The target is a glutaredoxin domain-containing protein.

Target sequence: MTKPIKVKMFTKTVCPTCKIAKHQLSFLPVDVDIEEINIETSDEIFTATVIDTDFGGHKSKDFNAQDYLTDVLESMSTPTFEFESGRIVRGFEMGEIAEELGL

Starting nanobody binder, numbered sequentially along the chain: QVQLVQSGGGLVQAGGSLRLSCAASVRHIQFGVMGWYRQAPGKQRELVADISSRGITNYADSGKGRFTISRDNAKNTVYLQMNRLKPEDTAVYYCHAVGAGVWAKPAWGQGTQVTVSS

The two are predicted to dock like this:
């Protein structure tokens, strides 16, 4: 029994491409567990590693969803997909998504 | 599992230069931070330099002004240019990377020996 592949899908309130993406992904022959994160309304805090300019090395820093998308994932697109593997797909790029899913 | 593969290093006379390279085994994983650490025998591992995906750099005092870190995001490769090397720079140098995002895991290179003779 294959465990679903986890992905965070970053969206906006008005995002026709996001609606298309969710629809098309639901038909794939691979179980995908999509967590939708609306960058305009989500209150989720994302912790990521950044360079520690004060003490050297790196540290954890908290981001709201909007800053996480732009500063950590370095994306100007919605939808943006962050897969459990660490792969980031910016925009609805089915070719890259299919590659990640082994299709 | 991400692997970091290092190249470069070796024996050099004091005052000389070396360039270290480190490439990730996968191209699709974005690393938020890549960098170099070093460890001399009997000493703790210490930071040499870090660089973010956006090019923000941080240098330890011991190499500041002599070492330059850079990265090629398309190749997932980080470089350390070491100039005016001193015997005190003798150590095993380790590449380090941490993925971006919340599912990030740290990765380490295998280490490469740098030996600076007087």
């Amino acid at each position: 029994m294959t465990k679903p592949i986890k992905v965070k899908m970053f969206t906006k309130t008005v995002c026709p491409t996001c609606k298309i993406a969710k629809h098309q992904l639901s038909f794939l022959p691979v179980d995908v567990d999509i967590e939708e994160i609306n960058i305009e309304t989500s209150d989720e805090i994302f912790t990521a590693t950044v360079i520690d300019t004060d003490f050297g090395g790196h540290k954890s820093k908290d981001f709201n969803a909007q800053d996480y998308l732009t500063d950590v994932l370095e994306s100007m697109s919605t939808p943006t997909f962050e897969f459990e593997s660490g792969r980031i797909v910016r925009g609805f790029e089915m070719g890259e998504i299919a590659e990640e899913l082994g299709l | 599992q991400v692997q970091l593969v290092q190249s470069g290093g070796g024996l050099v006379q004091a005052g000389g230069s070396l360039r270290l390279s480190c490439a990730a085994s996968v191209r699709h994983i974005q690393f938020g931070v890549m960098g170099w650490y070093r460890q001399a025998p009997g000493k703790q591992r210490e930071l040499v330099a870090d660089i973010s995906s956006r090019g923000i750099t941080n240098y330890a005092d011991s190499g500041k002004g002599r070492f330059t870190i850079s990265r090629d995001n398309a190749k997932n490769t980080v470089y350390l240019q070491m100039n005016r090397l001193k015997p005190e720079d003798t150590a095993v140098y380790y590449c380090h990377a941490v993925g971006a995002g919340v599912w990030a895991k740290p990765a380490w290179g295998q280490g490469t020996q740098v030996t600076v003779s007087s």

Every structure and binding effect described here is a computed prediction, not a measurement.

## Trial 1: positions 102 and 103

Val102 to Phe and Trp103 to Phe, both in CDR3, give a variant that ranks below the starting sequence for predicted binding. Phe102 keeps valine's backbone hydrogen bonds to the target's Tyr68 and Glu82, but loses its packing against Phe46 and Tyr68. Trp103 spans the target's Lys6 to Lys8 and Glu82 to Glu84, whereas the smaller Phe103 reaches only the latter stretch. Either loss could account for the decline, and neither swap is kept.

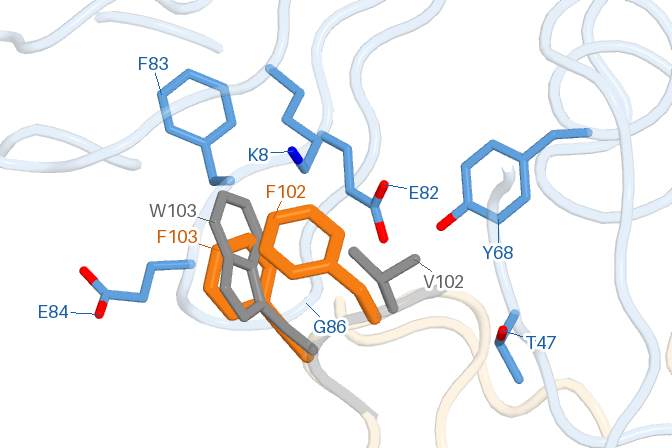
Val102 to Phe and Trp103 to Phe near the target's Lys8, Tyr68 and Glu82 to Glu84, with old side chains gray, new ones orange and target residues blue. The close-ups each come from a single predicted structure, whose polar contacts are dashed; the discussion ignores those that don't recur across predictions.

## Trial 2: positions 28 and 50

With His28 to Asp in CDR1 and Asp50 to His in CDR2, the binder is predicted to grip the target far less tightly. In the parent sequence, His28 lies against the target's Arg87, and Asp50 against Ile51 and Gly57. The variant has no reliable docked structure, so the fault cannot be traced to either swap. Both are dropped.

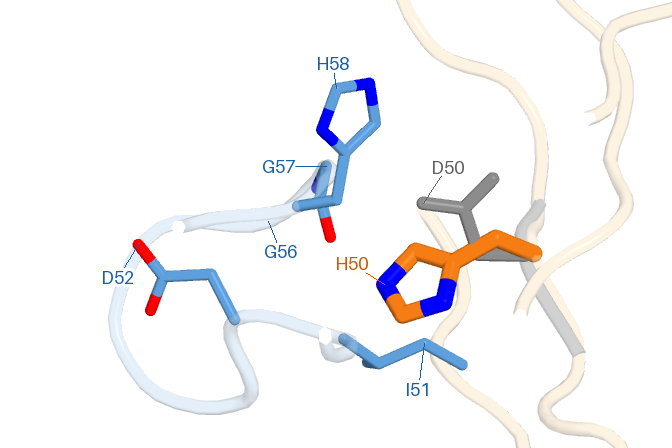
Asp50 to His, overlaid on the parent pose, near the target's Ile51, Gly57 and His58.

## Trial 3: position 52

The Ser52 to Tyr mutant should, by prediction, bind much less avidly than the parent sequence. This CDR2 serine rests on the target's Ile51, and with tyrosine no convincing complex emerges. The likely explanation is that a large aromatic ring does not fit where serine does. Serine stays.

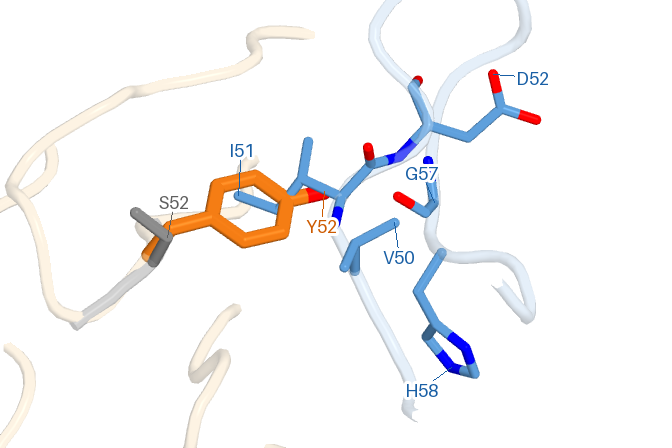
Ser52 to Tyr, overlaid on the parent pose, near the target's Val50, Ile51 and Asp52.

## Trial 4: positions 29 and 106

In this model, Ile29 to Val in CDR1 and Pro106 to Glu in CDR3 appear to leave the binder better at binding the target. Ile29 packs against the target's Gly86 and Arg87, while Val29 only grazes Ser85 and Gly86. Position 106 makes no lasting contact either way. Elsewhere, the binder's Gln30 and Asp50 gain hydrogen bonds to the backbone of the target's Val72 and Gly57, respectively. The benefit may therefore be indirect, and it cannot be assigned to one swap. Both enter the parent sequence.

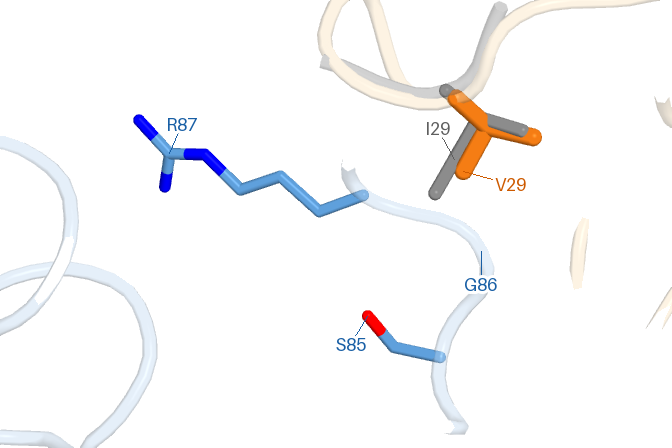
Ile29 to Val beside the target's Ser85, Gly86 and Arg87.

## Trial 5: position 58

Asn58 to Asp, in CDR2, weakens predicted binding. Asparagine packs against the target's Ile51 and Gly56 and hydrogen-bonds to the backbone of Asp52, whereas aspartate merely skims this region. The two are nearly the same shape, but aspartate has no side-chain hydrogen to donate and brings negative charge near the target's Asp52, which probably explains the loss. Asparagine is retained.

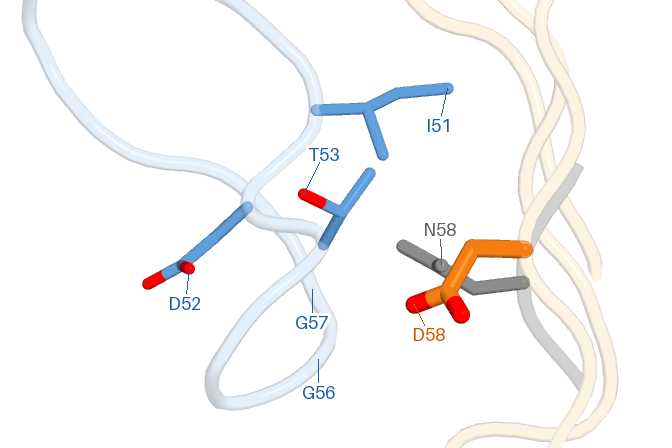
Asn58 to Asp beside the target's Ile51, Asp52 and Gly56.

## Trial 6: position 30

Compared with the parent sequence, the Gln30 to Glu variant ranks higher for predicted binding. This CDR1 glutamine hydrogen-bonds to the target's Glu74, Arg90 and Val72 backbone. Glutamate gives up the Glu74 and Val72 bonds, keeps the packing against Ile88, and forms a salt bridge with Arg90. Pairing opposite charges at an unchanged side-chain length seems to outweigh the lost neutral bonds. Glu30 is carried forward.

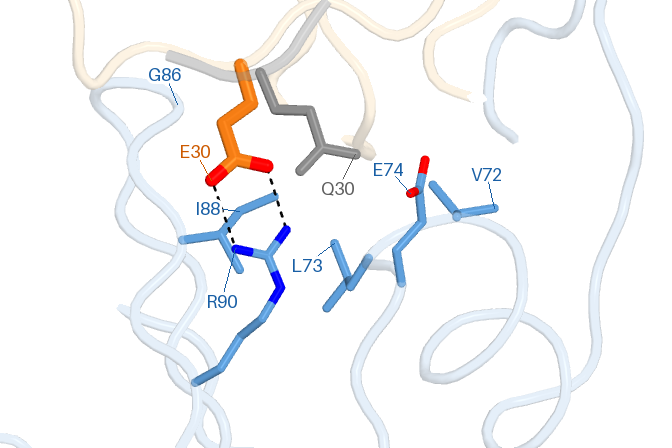
Gln30 to Glu near the target's Val72, Glu74, Ile88 and Arg90.

## Trial 7: positions 30 and 53

The form carrying Glu30 to Asp and, in CDR2, Ser53 to Leu is expected to hold the target much less tightly. Asp30 still meets the target's Ile88 and bridges to Arg90. Leu53, however, replaces serine's hydrogen bond to the target's Glu74 with nonpolar packing, a poor match for a carboxylate. That makes leucine the likelier cause, although the swaps are not tested apart. Neither is kept.

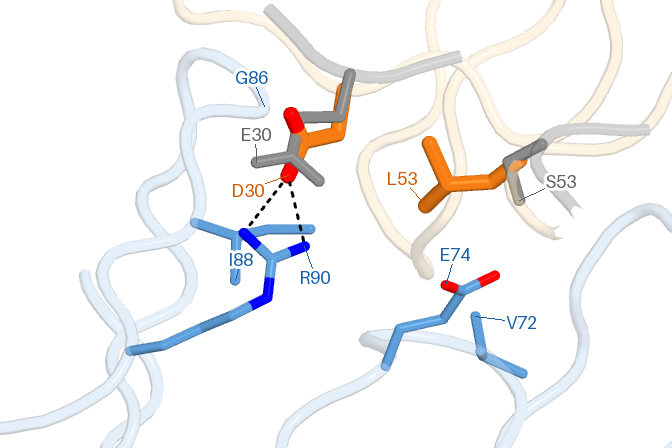
Glu30 to Asp and Ser53 to Leu near the target's Glu74, Ile88 and Arg90.

## Trial 8: positions 56 and 105

A mutant with Ile56 to Gly in CDR2 and Lys105 to Val in CDR3 should bind less avidly, according to the model. Glycine removes the side chain that packs against the target's Ile51. Val105 lightly brushes the target's Glu84 to Gly86, where lysine has no stable contact. The lost hydrophobic packing is a plausible cause, though valine may contribute. The parent sequence stands.

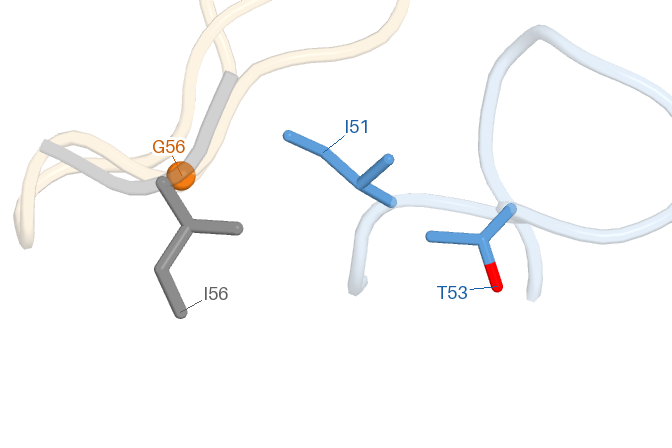
Ile56 to Gly near the target's Ile51 and Thr53.

## Trial 9: positions 28 and 103

His28 to Asp with Trp103 to His appears to leave the modelled binder far worse at binding. No dependable pose is found. Histidine is smaller and more polar than tryptophan and may not cover the target strands around Lys8 and Phe83. Yet Asp28, which replaces the residue touching the target's Arg87, also features in trial 2, so either swap may be responsible. Both are discarded.

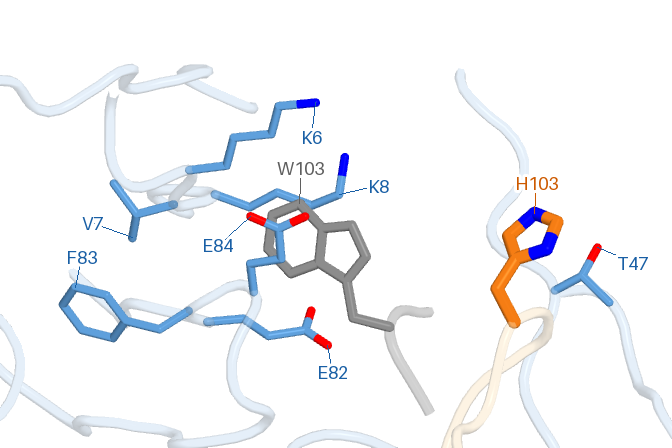
Trp103 to His, overlaid on the parent pose, near the target's Lys6 to Lys8 and Glu82 to Glu84.

## Trial 10: positions 29 and 53

Val29 to Ala together with Ser53 to Asp greatly weakens predicted binding. Alanine, like valine, makes only glancing contact around the target's Ser85 and Gly86. Asp53 puts a negative charge beside the target's Glu74 in place of a hydrogen bond, and the neighboring binder residue Arg54 loses its bond to the backbone of the target's Thr70. Repulsion is the more probable culprit, consistent with trial 7 in suggesting that Glu74 needs a hydrogen-bond donor. Neither swap is adopted.

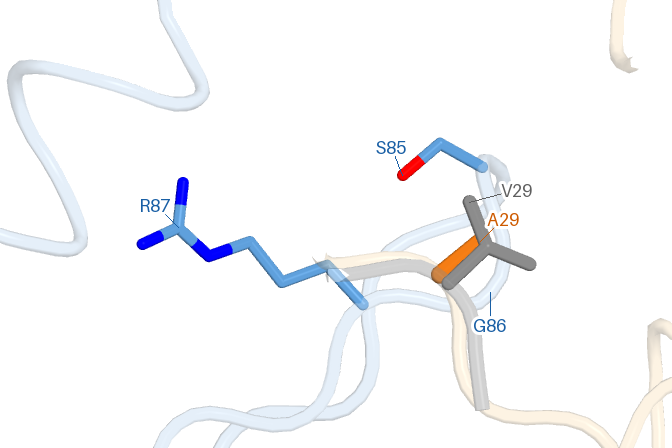
Val29 to Ala beside the target's Ser85, Gly86 and Arg87.

## Trial 11: position 50

Set against the parent sequence, the Asp50 to Leu variant ranks about equally for predicted binding. Leucine keeps the packing against the target's Ile51 and Gly57 and adds His58, but loses the hydrogen bond to the Gly57 backbone. The binder's His96 gains a hydrogen bond while its Asn58 loses one. These exchanges seem to cancel, suggesting that position 50 need not be charged. Aspartate remains.

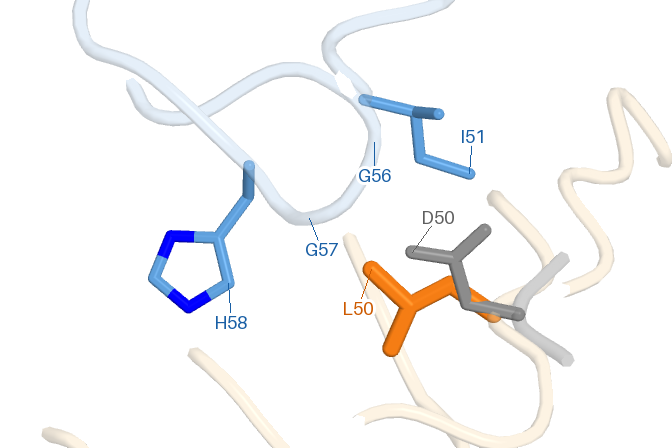
Asp50 to Leu near the target's Ile51, Gly57 and His58.

## Trial 12: positions 33 and 99

With Val33 to Phe in CDR1 and Gly99 to Pro in CDR3, the computed grip on the target is much looser. Valine sits against the target's Val50, Ile51 and His58, while phenylalanine trades His58 for Thr49. The binder's Asp50 also shifts, leaving the target's Ile51 and bonding to His58 instead of Gly57. Position 99 has no persistent contact in either form. The ring may crowd its neighbors, or proline may distort CDR3. Both swaps are set aside.

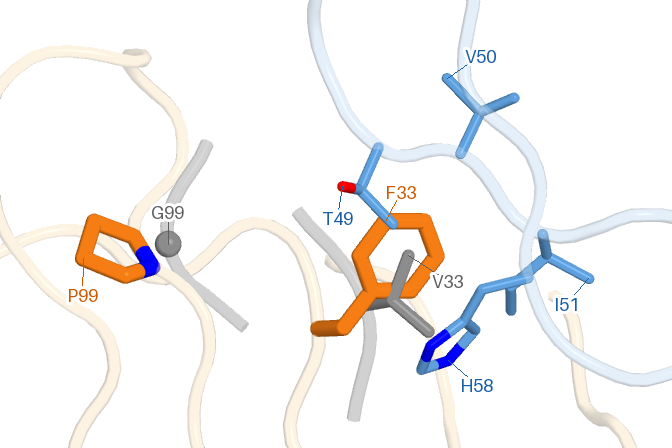
Val33 to Phe and Gly99 to Pro, with the target's Thr49, Val50, Ile51 and His58.

## Trial 13: positions 29 and 106

The mutant combining Val29 to Phe and Glu106 to Lys is expected to bind far less avidly than the parent sequence. Phe29 packs against the target's Ser85, and position 106 only just reaches the target's His58 with either charge. These local changes explain little. In CDR2, Ile56 and Asn58 both lose their packing against the target's Ile51, which hints at a wider shift in the fit. The parent sequence is unchanged.

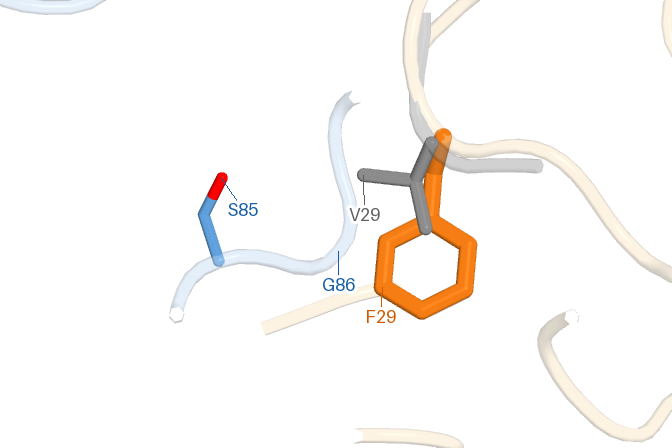
Val29 to Phe beside the target's Ser85 and Gly86.

## Trial 14: positions 57 and 101

In the model, Thr57 to Phe in CDR2 and Gly101 to Pro in CDR3 leave the binder much worse at binding. Thr57 is only marginally in contact with the target's Ile51, as is Gly101 with Tyr68, Val72 and Glu82, yet the variant yields no trustworthy pose. Proline restricts the backbone and could misplace the adjacent Val102 and Trp103, though the bulk of Phe57 may also matter. Neither is kept.

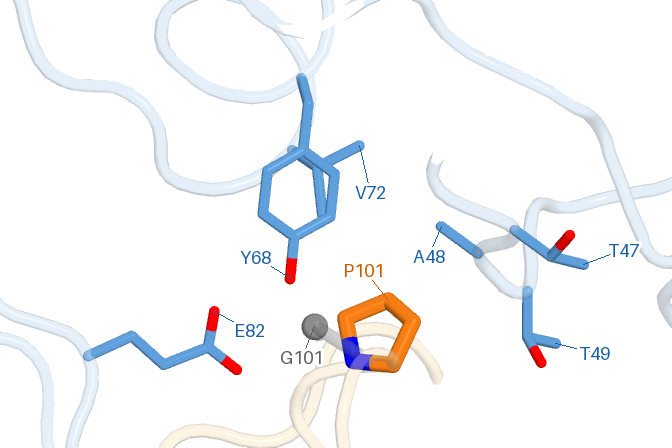
Gly101 to Pro, overlaid on the parent pose, near the target's Tyr68, Val72 and Glu82.

## Trial 15: positions 30 and 101

Glu30 to Asn with Gly101 to Arg sharply weakens predicted binding. Again the complex cannot be placed with confidence. Neutral asparagine cannot form a salt bridge to the target's Arg90, and arginine adds a long side chain where glycine has none. Together with trial 14, this suggests that position 101 needs glycine's small size or flexibility, although neither trial isolates it. Both swaps are dropped.

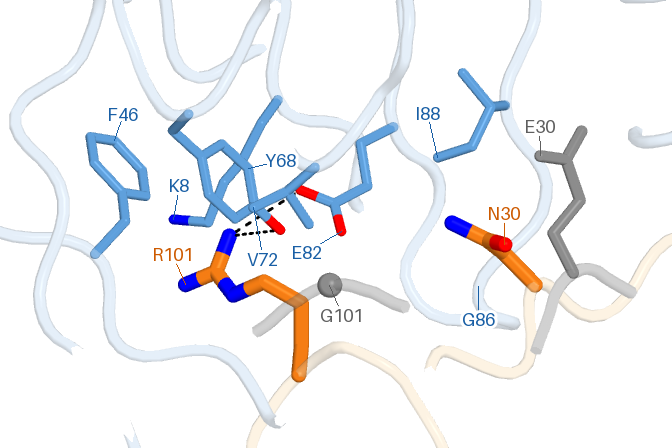
Glu30 to Asn and Gly101 to Arg, with the target's Tyr68, Val72, Glu82 and Ile88.

## Trial 16: position 52

Relative to the parent sequence, the Ser52 to Glu variant ranks lower for predicted binding. Glutamate keeps serine's contact with the target's Ile51, hydrogen-bonds to its backbone and also reaches Val50. However, the binder's Asn58 loses its packing against the target's Ile51 and Gly56. As with tyrosine, a larger residue seems to disturb the fit, here despite making new contacts of its own. Ser52 stays.

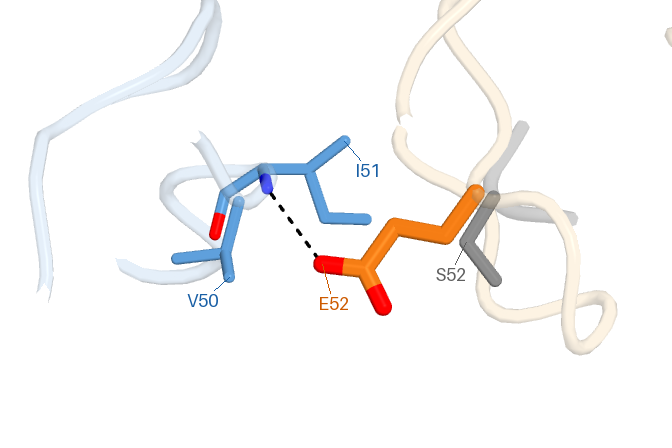
Ser52 to Glu beside the target's Val50 and Ile51.

## Trial 17: positions 96 and 104

The form with His96 to Leu and Ala104 to Gly, both in CDR3, is predicted to grip the target more tightly. His96 packs against the target's His58, which Leu96 scarcely reaches, and position 104 has no regular contact before or after. The new interaction comes from the binder's Glu106, which now hydrogen-bonds to His58. Leucine may clear the way, or glycine may let the loop adjust. Both swaps join the parent sequence.

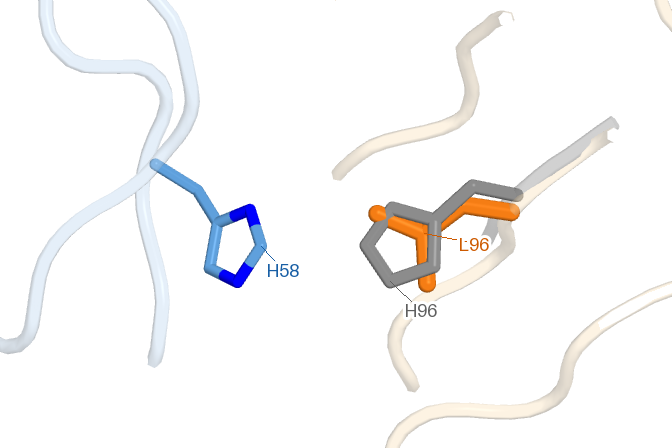
His96 to Leu beside the target's His58.

## Trial 18: position 51

The Ile51 to Thr mutant, altered in the binder's CDR2, should bind about as well as the parent sequence in the model. Both side chains make only faint contact with the target's own Ile51. The binder's Val33 gains packing against the target's Thr49, while its Ser52 loses contact with the target's Ile51. This peripheral position seems to tolerate a smaller, polar residue, but isoleucine is retained.

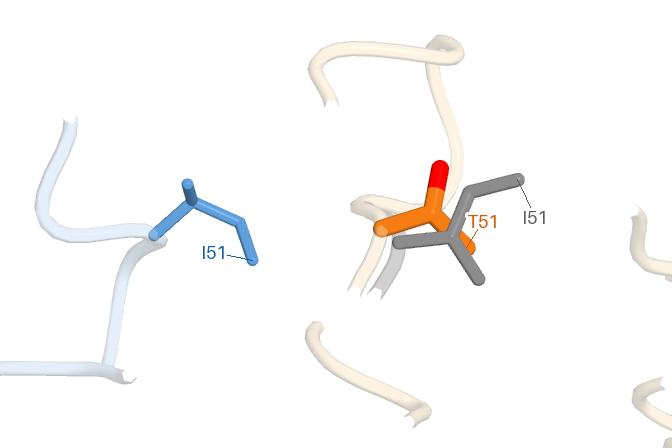
The binder's Ile51 to Thr swap near the target's Ile51.

## Trial 19: position 29

In this model, Val29 to Ile appears to leave the binder no better or worse at binding. Valine now packs against the target's Gly86, and isoleucine adds Ser85 without evident benefit. This reversal suggests that the gain in trial 4 owes more to Glu106 than to Val29, although the sequence has since changed elsewhere. Valine stays.

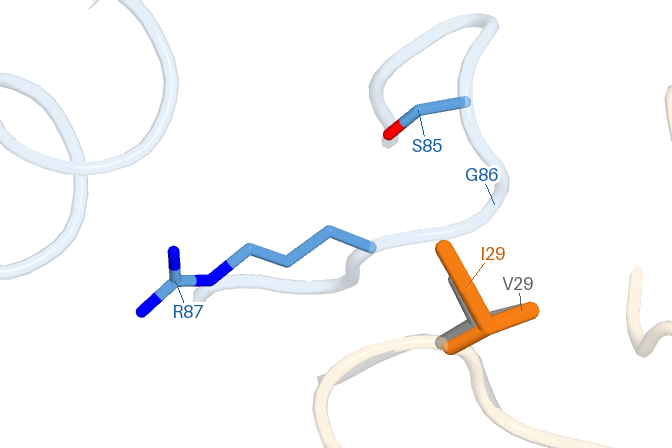
Val29 to Ile beside the target's Ser85, Gly86 and Arg87.

## What the target wants from a binder

The best design comes from trial 17, and its predicted binding is far better than that of the starting sequence. It carries Ile29 to Val, Gln30 to Glu, His96 to Leu, Ala104 to Gly and Pro106 to Glu.

Final sequence: QVQLVQSGGGLVQAGGSLRLSCAASVRHVEFGVMGWYRQAPGKQRELVADISSRGITNYADSGKGRFTISRDNAKNTVYLQMNRLKPEDTAVYYCLAVGAGVWGKEAWGQGTQVTVSS

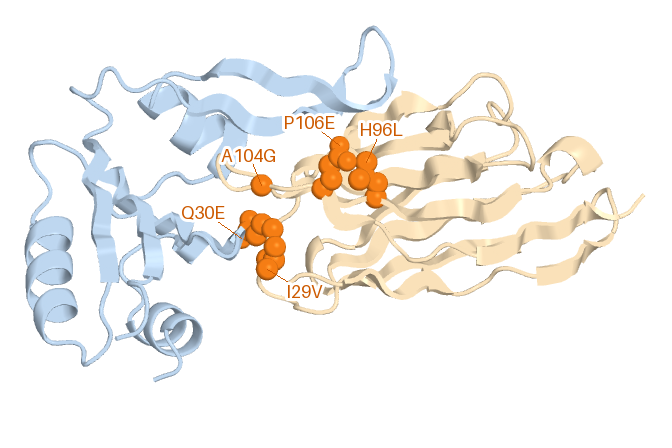
The final complex, with the target pale blue, the binder pale orange and side chains that differ from the start as orange spheres.

In CDR3, the predictions favor a compact Val102 against the target's Lys8, Phe46 and Tyr68, followed by the broad ring of Trp103 across Lys6 to Lys8 and Glu82 to Glu84. They also favor Leu96 and Gly104 as a pair, with Glu106 hydrogen-bonding to the target's His58.

In CDR1, the clearest preference is for a negative charge at position 30, facing the target's Arg90. Beside it, His28 meets the target's Arg87 and Glu99, and position 29 accepts valine or isoleucine.

Around the target's Ile51, the modelled interface relies on the binder's hydrophobic Val33 and Ile56, a small Ser52 and a neutral Asn58 that bonds to the target's Asp52 backbone. Position 50 takes aspartate or leucine. The target's Glu74 appears best served by a small hydrogen-bond donor, Ser53.

The predictions argue against larger residues at binder position 52 and aspartate at 58. From paired swaps, and so less certainly, they also disfavor aspartate at 28, leucine or aspartate at 53, phenylalanine at 29, 33 or 102, a smaller ring at 103, and replacing Gly99 or Gly101.